Q: How can a small helical protein cover a surface where oily and aromatic side chains lie among charged ones, which are costly to strip of water?

A: It has to pair nonpolar surfaces while leaving each charge either water or a partner. That is the problem posed by this target, an effector-binding domain-containing protein from Propionibacteriaceae. Every structure and outcome here is computed rather than measured.

Q: The target sequence is: MSISEPEILDFPGCPTVVVRGDKVPVDELTQFMDRAFTVLGDAIKEGRFRPDDVAFSRFDEPLGRLVTLEVGFPVETGLDEVLKFGDTVVFTSQLPAGTIATAKYKGGYDGLSEGWEQFREKVSDRGYDLGSPFWEAYDVGPLPGVLEEQLVTGLAVPVTRRQ

The starting minibinder, of 63 residues, is: MEELKEILEAFLKRMGLEDDEEAQKLKDEALRVADETDDPIIIFRIILIFYIYVLNYIYFRYR

Predicted starting complex, target first:
């Protein structure tokens, strides 16, 4: 498993179509993901929106006992109106513009938390403070024939230069 | 673990992937790892690969 050297860049931002979990107990994340991915999958099948790029997860705060996250896809054009699938709402959000640090994680998803830790440490050691929201994009995700070592996850975190 | 297994199996059924060998393999791997730990973050991370596989399948098929 490996993490690339961080890059600092100005990100222009992009619109997204997502399901949001607000203060989800961490031991209920599986149920949240099941609901979110069912609804997102159904919305794609029904042609309700068109993903522009790979799936991502955005986290508004560091992972802890409660998790606030958005899962979904970048889009070229957001929804005209929210979509309701029972109690689940699909809506237009964004990956915010700004100065970000980015890196690529290669490896299985069981190592992603360690990859984030290494990435954050490298960025902090370069003299940056790290902010929120941060996100991960599944640049090379699982498909038939894709080996675990071929998985690539893009990591992004907003930064400001430390004084 | 029976609750997690039922969730993942029901998801594959809803998505029409009960007979997809790779999806079944990813499900079984996730269940095996989740049985070995009580850490909900580790469980979330290992289960994520299963859900992303299915979502990739949908995305590439219906784009």
């Amino acid at each position: 498993m490996s993490i690339s050297e961080p890059e600092i860049l100005d990100f222009p931002g992009c619109p997204t179509v997502v399901v949001r979990g607000d203060k989800v107990p961490v031991d209920e994340l599986t149920q949240f993901m099941d609901r979110a991915f069912t609804v997102l999958g159904d919305a794609i099948k029904e042609g309700r929106f068109r993903p522009d790029d790979v799936a991502f997860s955005r986290f508004d705060e560091p992972l802890g006992r409660l998790v606030t996250l958005e899962v979904g896809f970048p889009v070229e054009t957001g929804l005209d109106e929210v979509l309701k699938f029972g109690d689940t709402v699909v809506f237009t959000s964004q990956l915010p513009a700004g100065t970000i640090a980015t890196a690529k994680y290669k490896g299985g998803y069981d190592g992603l938390s360690e990859g984030w830790e290494q990435f954050r440490e490298k960025v902090s050691d370069r003299g940056y403070d790290l902010g929120s929201p941060f996100w991960e994009a599944y640049d090379v995700g699982p498909l038939p024939g894709v080996l675990e070592e071929q998985l690539v996850t893009g990591l992004a975190v907003p930064v400001t230069r430390r004084q | 673990m029976e609750e997690l297994k039922e969730i993942l199996e029901a998801f594959l059924k809803r998505m029409g992937l009960e007979d997809d060998e790779e999806a079944q393999k990813l499900k079984d791997e996730a269940l095996r790892v989740a049985d070995e730990t009580d850490d909900p973050i580790i469980i979330f991370r290992i289960i994520l690969i299963f859900y992303i596989y299915v979502l990739n399948y949908i995305y590439f098929r219906y784009r």

How are variants compared?

A: Each makes one or more swaps in the binder and is judged against the template, the best design so far.

Q: Binder Arg14 forms a salt bridge with target Asp34 and a hydrogen bond with Thr38, while binder Arg45 pairs with target Glu136 and touches Leu112. Would Arg14→Asn with Arg45→Ala lose grip?

A: Yes, its predicted grip loosens greatly, and no reliable bound arrangement emerges. Losing both salt bridges is a plausible cause, though neither swap is isolated.

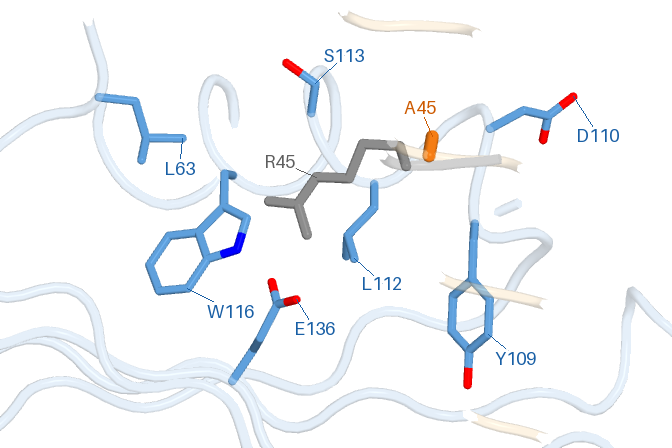
Arg45→Ala near target Leu112 and Glu136, with the old side chain gray, the new one orange and target residues blue. Each close-up shows one of several predicted models, with close polar atoms joined by dashes; some don't hold up in repeat predictions, and the text doesn't count them.

Q: Binder Ile41, in helix 3, rests on target Val26 and Leu63. Does Ile41→Tyr reduce affinity?

A: Yes, predicted affinity decreases. Tyrosine keeps both contacts and adds a hydrogen bond to the backbone of target Gly64, so the contacts don't explain the drop.

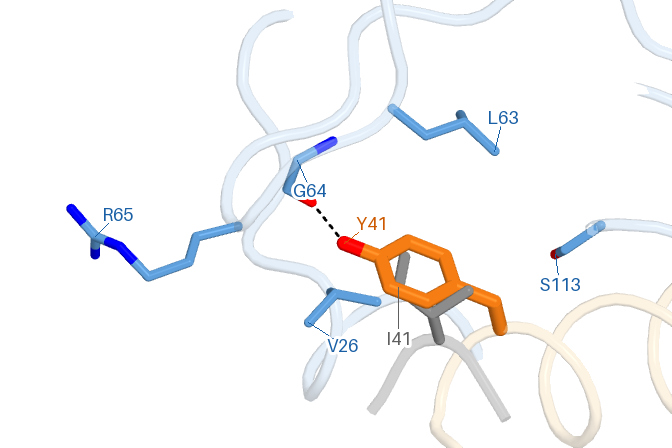
Ile41→Tyr beside target Val26, Leu63 and Gly64.

Q: Binder Ile7 touches target Thr30 and Asp34, and binder Phe60 touches target Leu143. How does Ile7→Arg with Phe60→Arg compare with the template?

A: It probably matches the template, which stays. Arg7 hydrogen-bonds to target Thr30 and reaches Gln31, and Arg60 still meets Leu143. Binder Arg14 trades target Asp34 for Asp42. Arginine's long stem may replace some nonpolar packing.

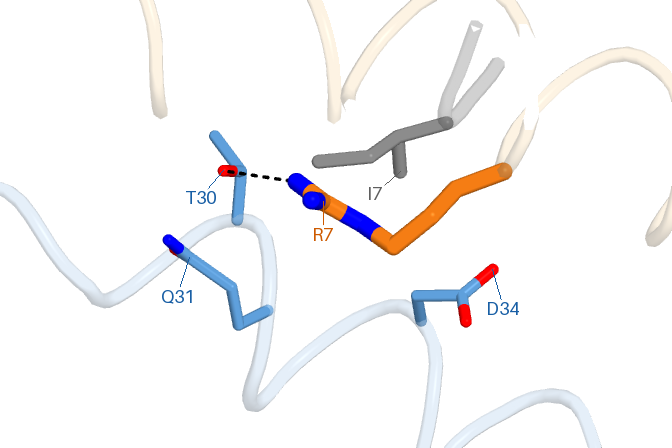
Ile7→Arg beside target Thr30, Gln31 and Asp34.

Q: Binder Phe44 nestles against target Leu29, Met33 and Phe59. Does Phe44→Pro enhance binding?

A: No, predicted binding falls sharply, and the binder cannot be placed with confidence. Proline removes the aromatic ring and, lacking a backbone NH, probably disturbs helix 3.

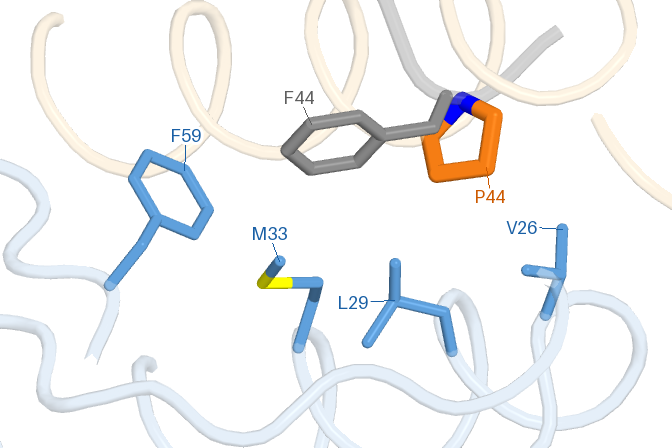
Phe44→Pro near target Leu29, Met33 and Phe59.

Q: The binder's terminal Arg63 only grazes target Arg50. Would Arg63→Tyr lose grip?

A: Yes, its modelled grip loosens. Tyrosine lies against target Ile44 and Arg50, and that added contact leaves the loss unexplained.

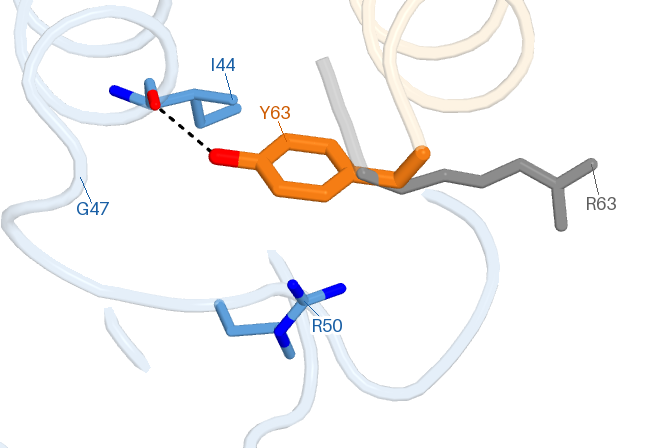
Arg63→Tyr near target Ile44 and Arg50.

Q: Does Arg45→Trp, replacing the binder's partner for target Glu136 and Leu112, reduce affinity?

A: Yes, computed affinity decreases. Tryptophan touches both, plus target Phe59, Leu63 and Trp116, but forms no salt bridge. Pairing the charge seems to matter more than the extra packing.

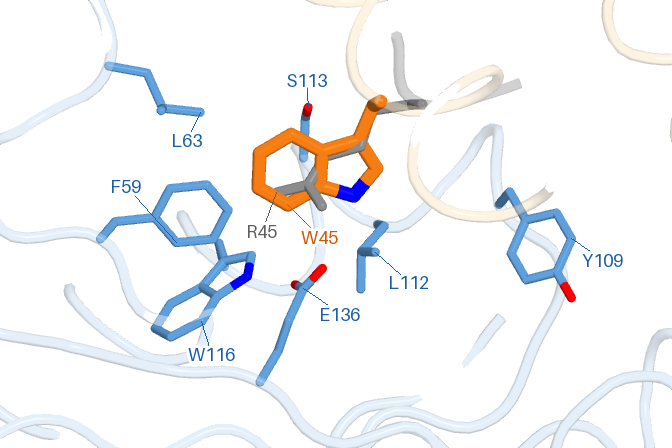
Arg45→Trp among target Phe59, Leu112, Trp116 and Glu136.

Q: Binder Tyr53 spans the target loop Pro142, Leu143 and Pro144. How does Tyr53→Leu fare alongside Arg63→Ala at the lightly engaged terminus?

A: It probably underperforms the template. Leu53 touches target Tyr109 and Pro142, and Ala63 has no lasting contact. Reduced loop coverage from position 53 may be responsible, but the swaps come together.

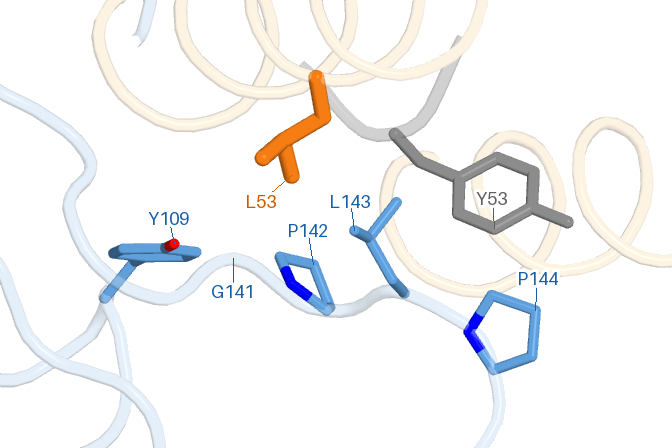
Tyr53→Leu near target Tyr109, Pro142, Leu143 and Pro144.

Q: Binder Leu55 sits against target Phe37 and Phe73. Does Leu55→Val enhance binding?

A: No, it reduces predicted binding. Valine touches both rings, but it is shorter and branches near the backbone, so it may fill the space and support the helix less well.

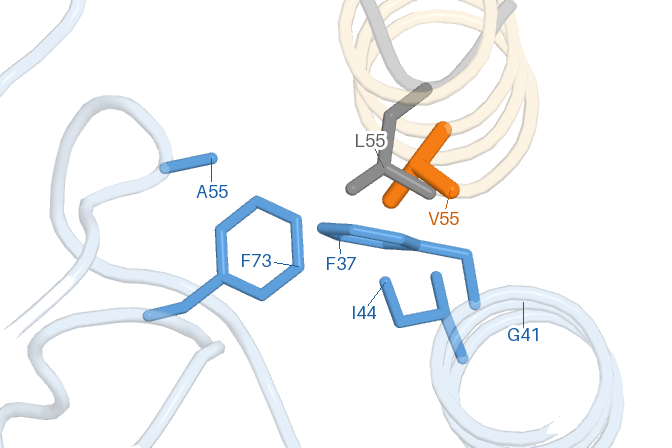
Leu55→Val beside target Phe37 and Phe73.

Q: Binder Tyr59 leans on target Pro51. Would Tyr59→Ala lose grip?

A: No, its expected grip stays about the same. Alanine only brushes target Ile44, Pro51 and Phe73, suggesting the ring contributes little. The template keeps tyrosine.

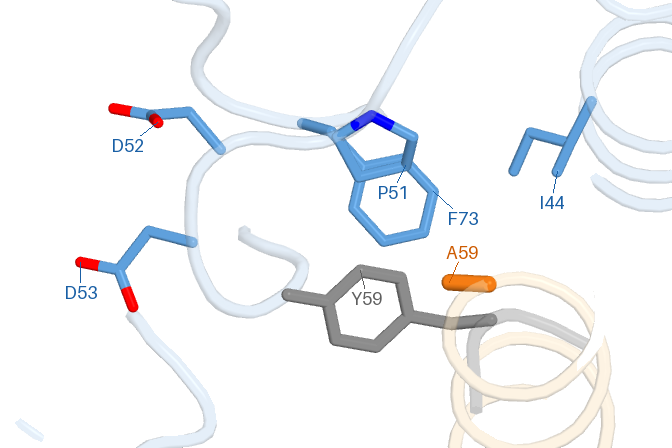
Tyr59→Ala near target Ile44, Pro51 and Phe73.

Q: Binder Phe11 meets target Phe37 and Thr38, and binder Phe60 meets target Leu143. Does Phe11→Tyr with Phe60→Leu reduce affinity?

A: No, predicted affinity seems steady. Both replacements keep those contacts, probably because they offer similar nonpolar surfaces. Neither is carried forward.

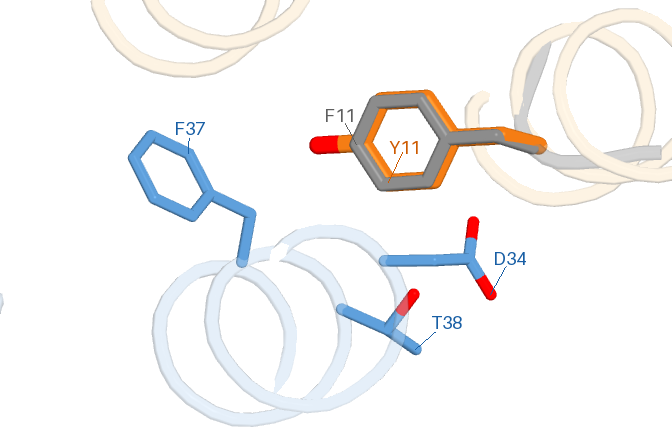
Phe11→Tyr beside target Asp34, Phe37 and Thr38.

Q: How does Tyr53→Glu with Leu55→Gln compare, changing the binder residues on the target's Pro142 loop and its Phe37 and Phe73 pair?

A: It probably falls far below the template. Glu53 retains only Pro142. Gln55 touches both rings and hydrogen-bonds to the Phe37 backbone. Putting polar groups against these oily surfaces likely costs more than that bond returns, though each swap's share is unknown.

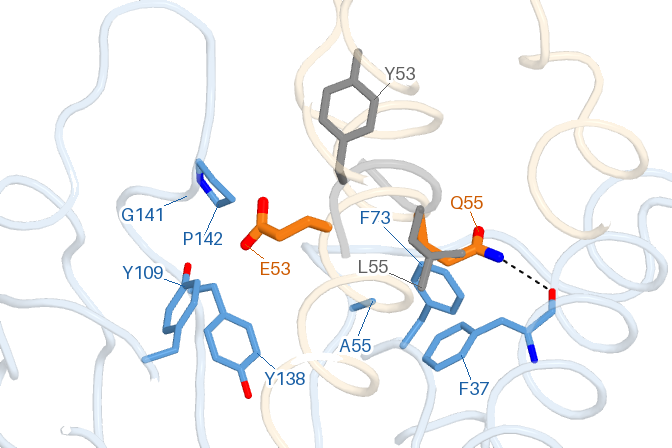
Leu55→Gln and Tyr53→Glu near target Phe37, Phe73 and Pro142.

Q: Binder Ile7, in helix 1, lies on target Thr30 and Asp34. Does Ile7→Met enhance binding?

A: Yes, it enhances predicted binding, and this variant becomes the template. Methionine keeps both contacts and adds target Gln31, perhaps because its flexible chain follows the surface better. Binder Met15 gains target Gly41, and binder Arg14 switches to target Asp42, but those shifts also accompany the Arg7 variant without a benefit.

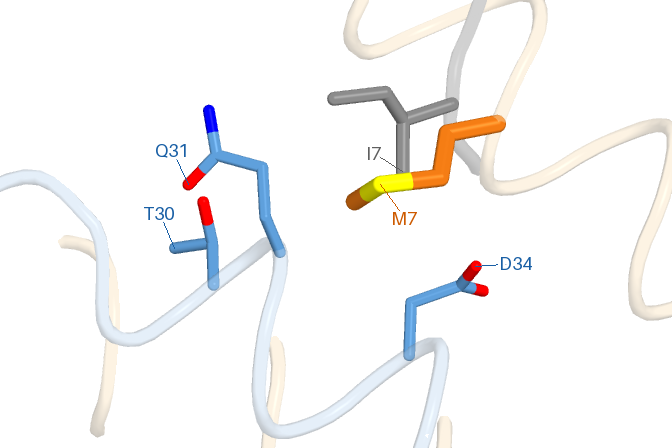
Ile7→Met beside target Thr30, Gln31 and Asp34.

Q: Binder Ile49 touches target Tyr109 and Pro142, and binder Leu55 touches target Phe37 and Phe73. Would Ile49→Ala with Leu55→Met lose grip?

A: No, its modelled grip tightens, and both swaps join Met7 in the template. Ala49 keeps only Tyr109, Met55 keeps both rings, and binder Ile58 gains target Gly41. Methionine may mould to the rings, or alanine may relieve crowding, but neither can be credited alone.

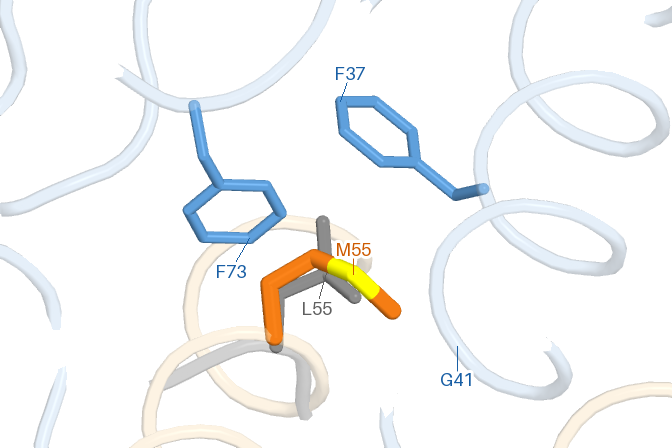
Leu55→Met beside target Phe37, Gly41 and Phe73.

Q: Binder Phe44 now contacts target Leu29 and Met33, and binder Tyr59 contacts target Pro51 and Asp53. Does Phe44→Gln with Tyr59→Asn reduce affinity?

A: Yes, computed affinity drops steeply. The binder shifts, Gln44 loses Met33 and hydrogen-bonds to target Thr30, and Asn59 makes only glancing contact. Since alanine is tolerated at 59 in the starting design, losing Phe44 is the likelier cause.

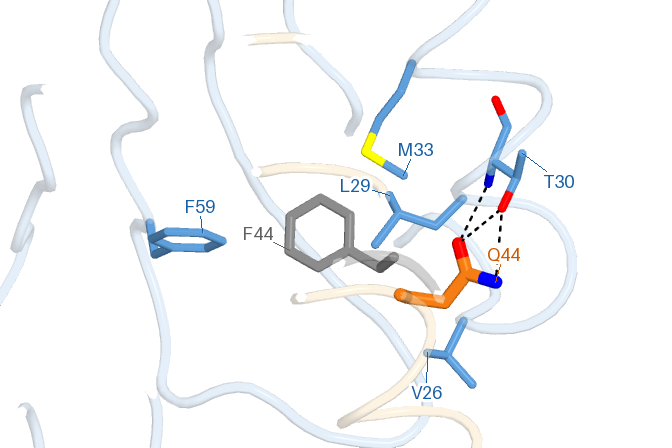
Phe44→Gln near target Leu29, Thr30 and Met33.

Q: Binder Ile52 is surrounded by target Phe37, Tyr109, Tyr138 and Pro142. How does Ile52→His compare with the template?

A: It probably does far worse. Histidine keeps only Phe37 and Tyr138. Its flat, polar ring seems poorly suited to this largely nonpolar pocket.

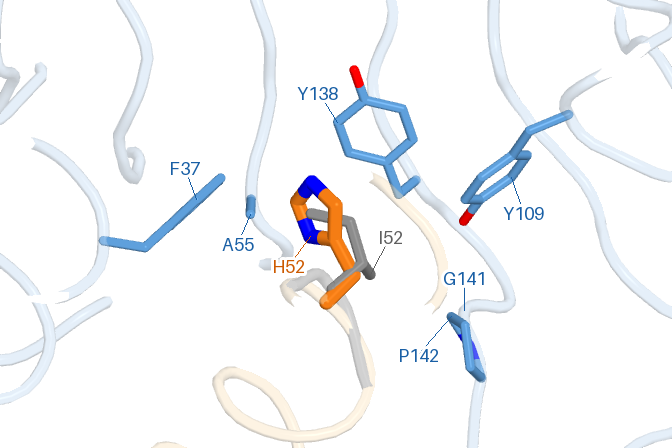
Ile52→His among target Phe37, Tyr109, Tyr138 and Pro142.

Q: Binder Ile41 still rests on target Val26 and Leu63. Does Ile41→Tyr enhance binding in this template?

A: No, predicted binding is essentially unaltered, so isoleucine stays. Tyrosine again bonds to the backbone of target Gly64 without a gain. The same swap sets the starting design back, so its effect may depend on the surrounding sequence.

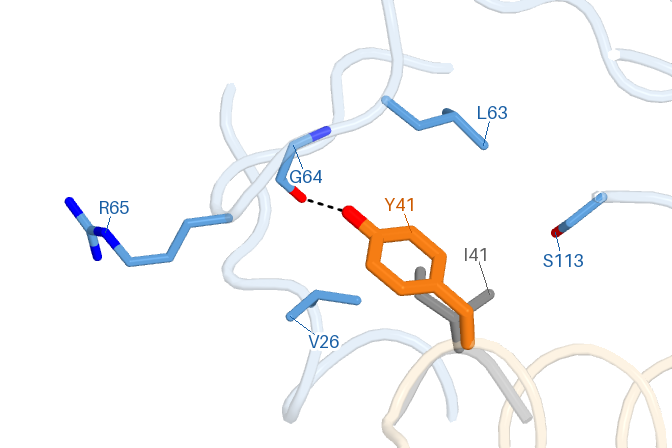
Ile41→Tyr near target Val26, Leu63 and Gly64.

Q: Binder Val33, in helix 2, has no persistent contact with the target. Would Val33→Arg lose grip?

A: Yes, its predicted grip loosens greatly. Arginine reaches target Pro142, hydrogen-bonds to the Val146 backbone and pairs with Glu148. However, the binder shifts, and its Leu48 loses target Tyr109. The new contacts may come at the expense of the main interface.

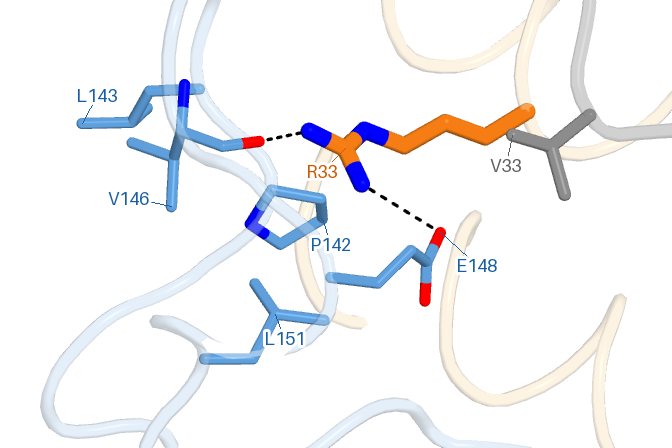
Val33→Arg near target Pro142, Val146 and Glu148, with the old binder laid onto the new pose.

Q: Which design comes out best?

A: The one carrying Ile7→Met, Ile49→Ala and Leu55→Met, which has a confidently modelled interface and is predicted to bind far better than the start. Its sequence is: MEELKEMLEAFLKRMGLEDDEEAQKLKDEALRVADETDDPIIIFRIILAFYIYVMNYIYFRYR

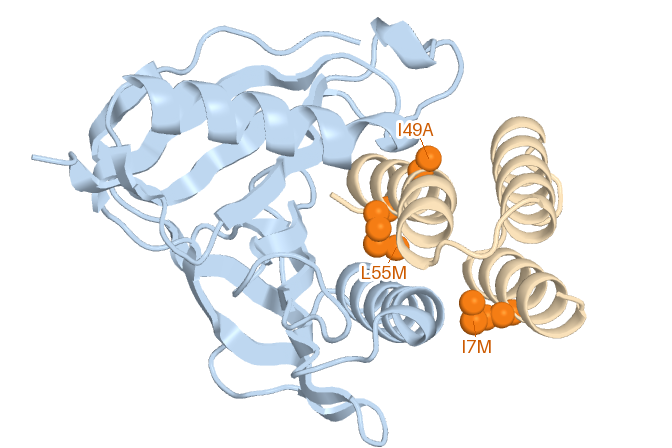
The final complex, with the target pale blue, the binder pale orange and side chains that differ from the start as orange spheres.

Q: What does this target want from a binder?

A: The predictions favor a mostly nonpolar face on binder helix 3. It offers aromatic Phe44 to target Leu29 and Met33, aliphatic Ile52 to the pocket around target Tyr138, and probably the broad Tyr53 ring to the target's Pro142 loop. Against target Phe37 and Phe73, they favor a long nonpolar residue at binder position 55, with methionine doing best when paired with a small Ala49. They also favor keeping binder Arg45 opposite target Glu136.

On helix 1, flexible Met7 is preferred along target Thr30, Gln31 and Asp34, while binder Arg14 finds an acidic partner. Binder positions 59 and 60 appear more forgiving.

The predictions argue against proline within helix 3, polar swaps at its nonpolar contacts, and peripheral contacts that displace the binder. An extra hydrogen bond or a wider footprint does not by itself mean better predicted binding.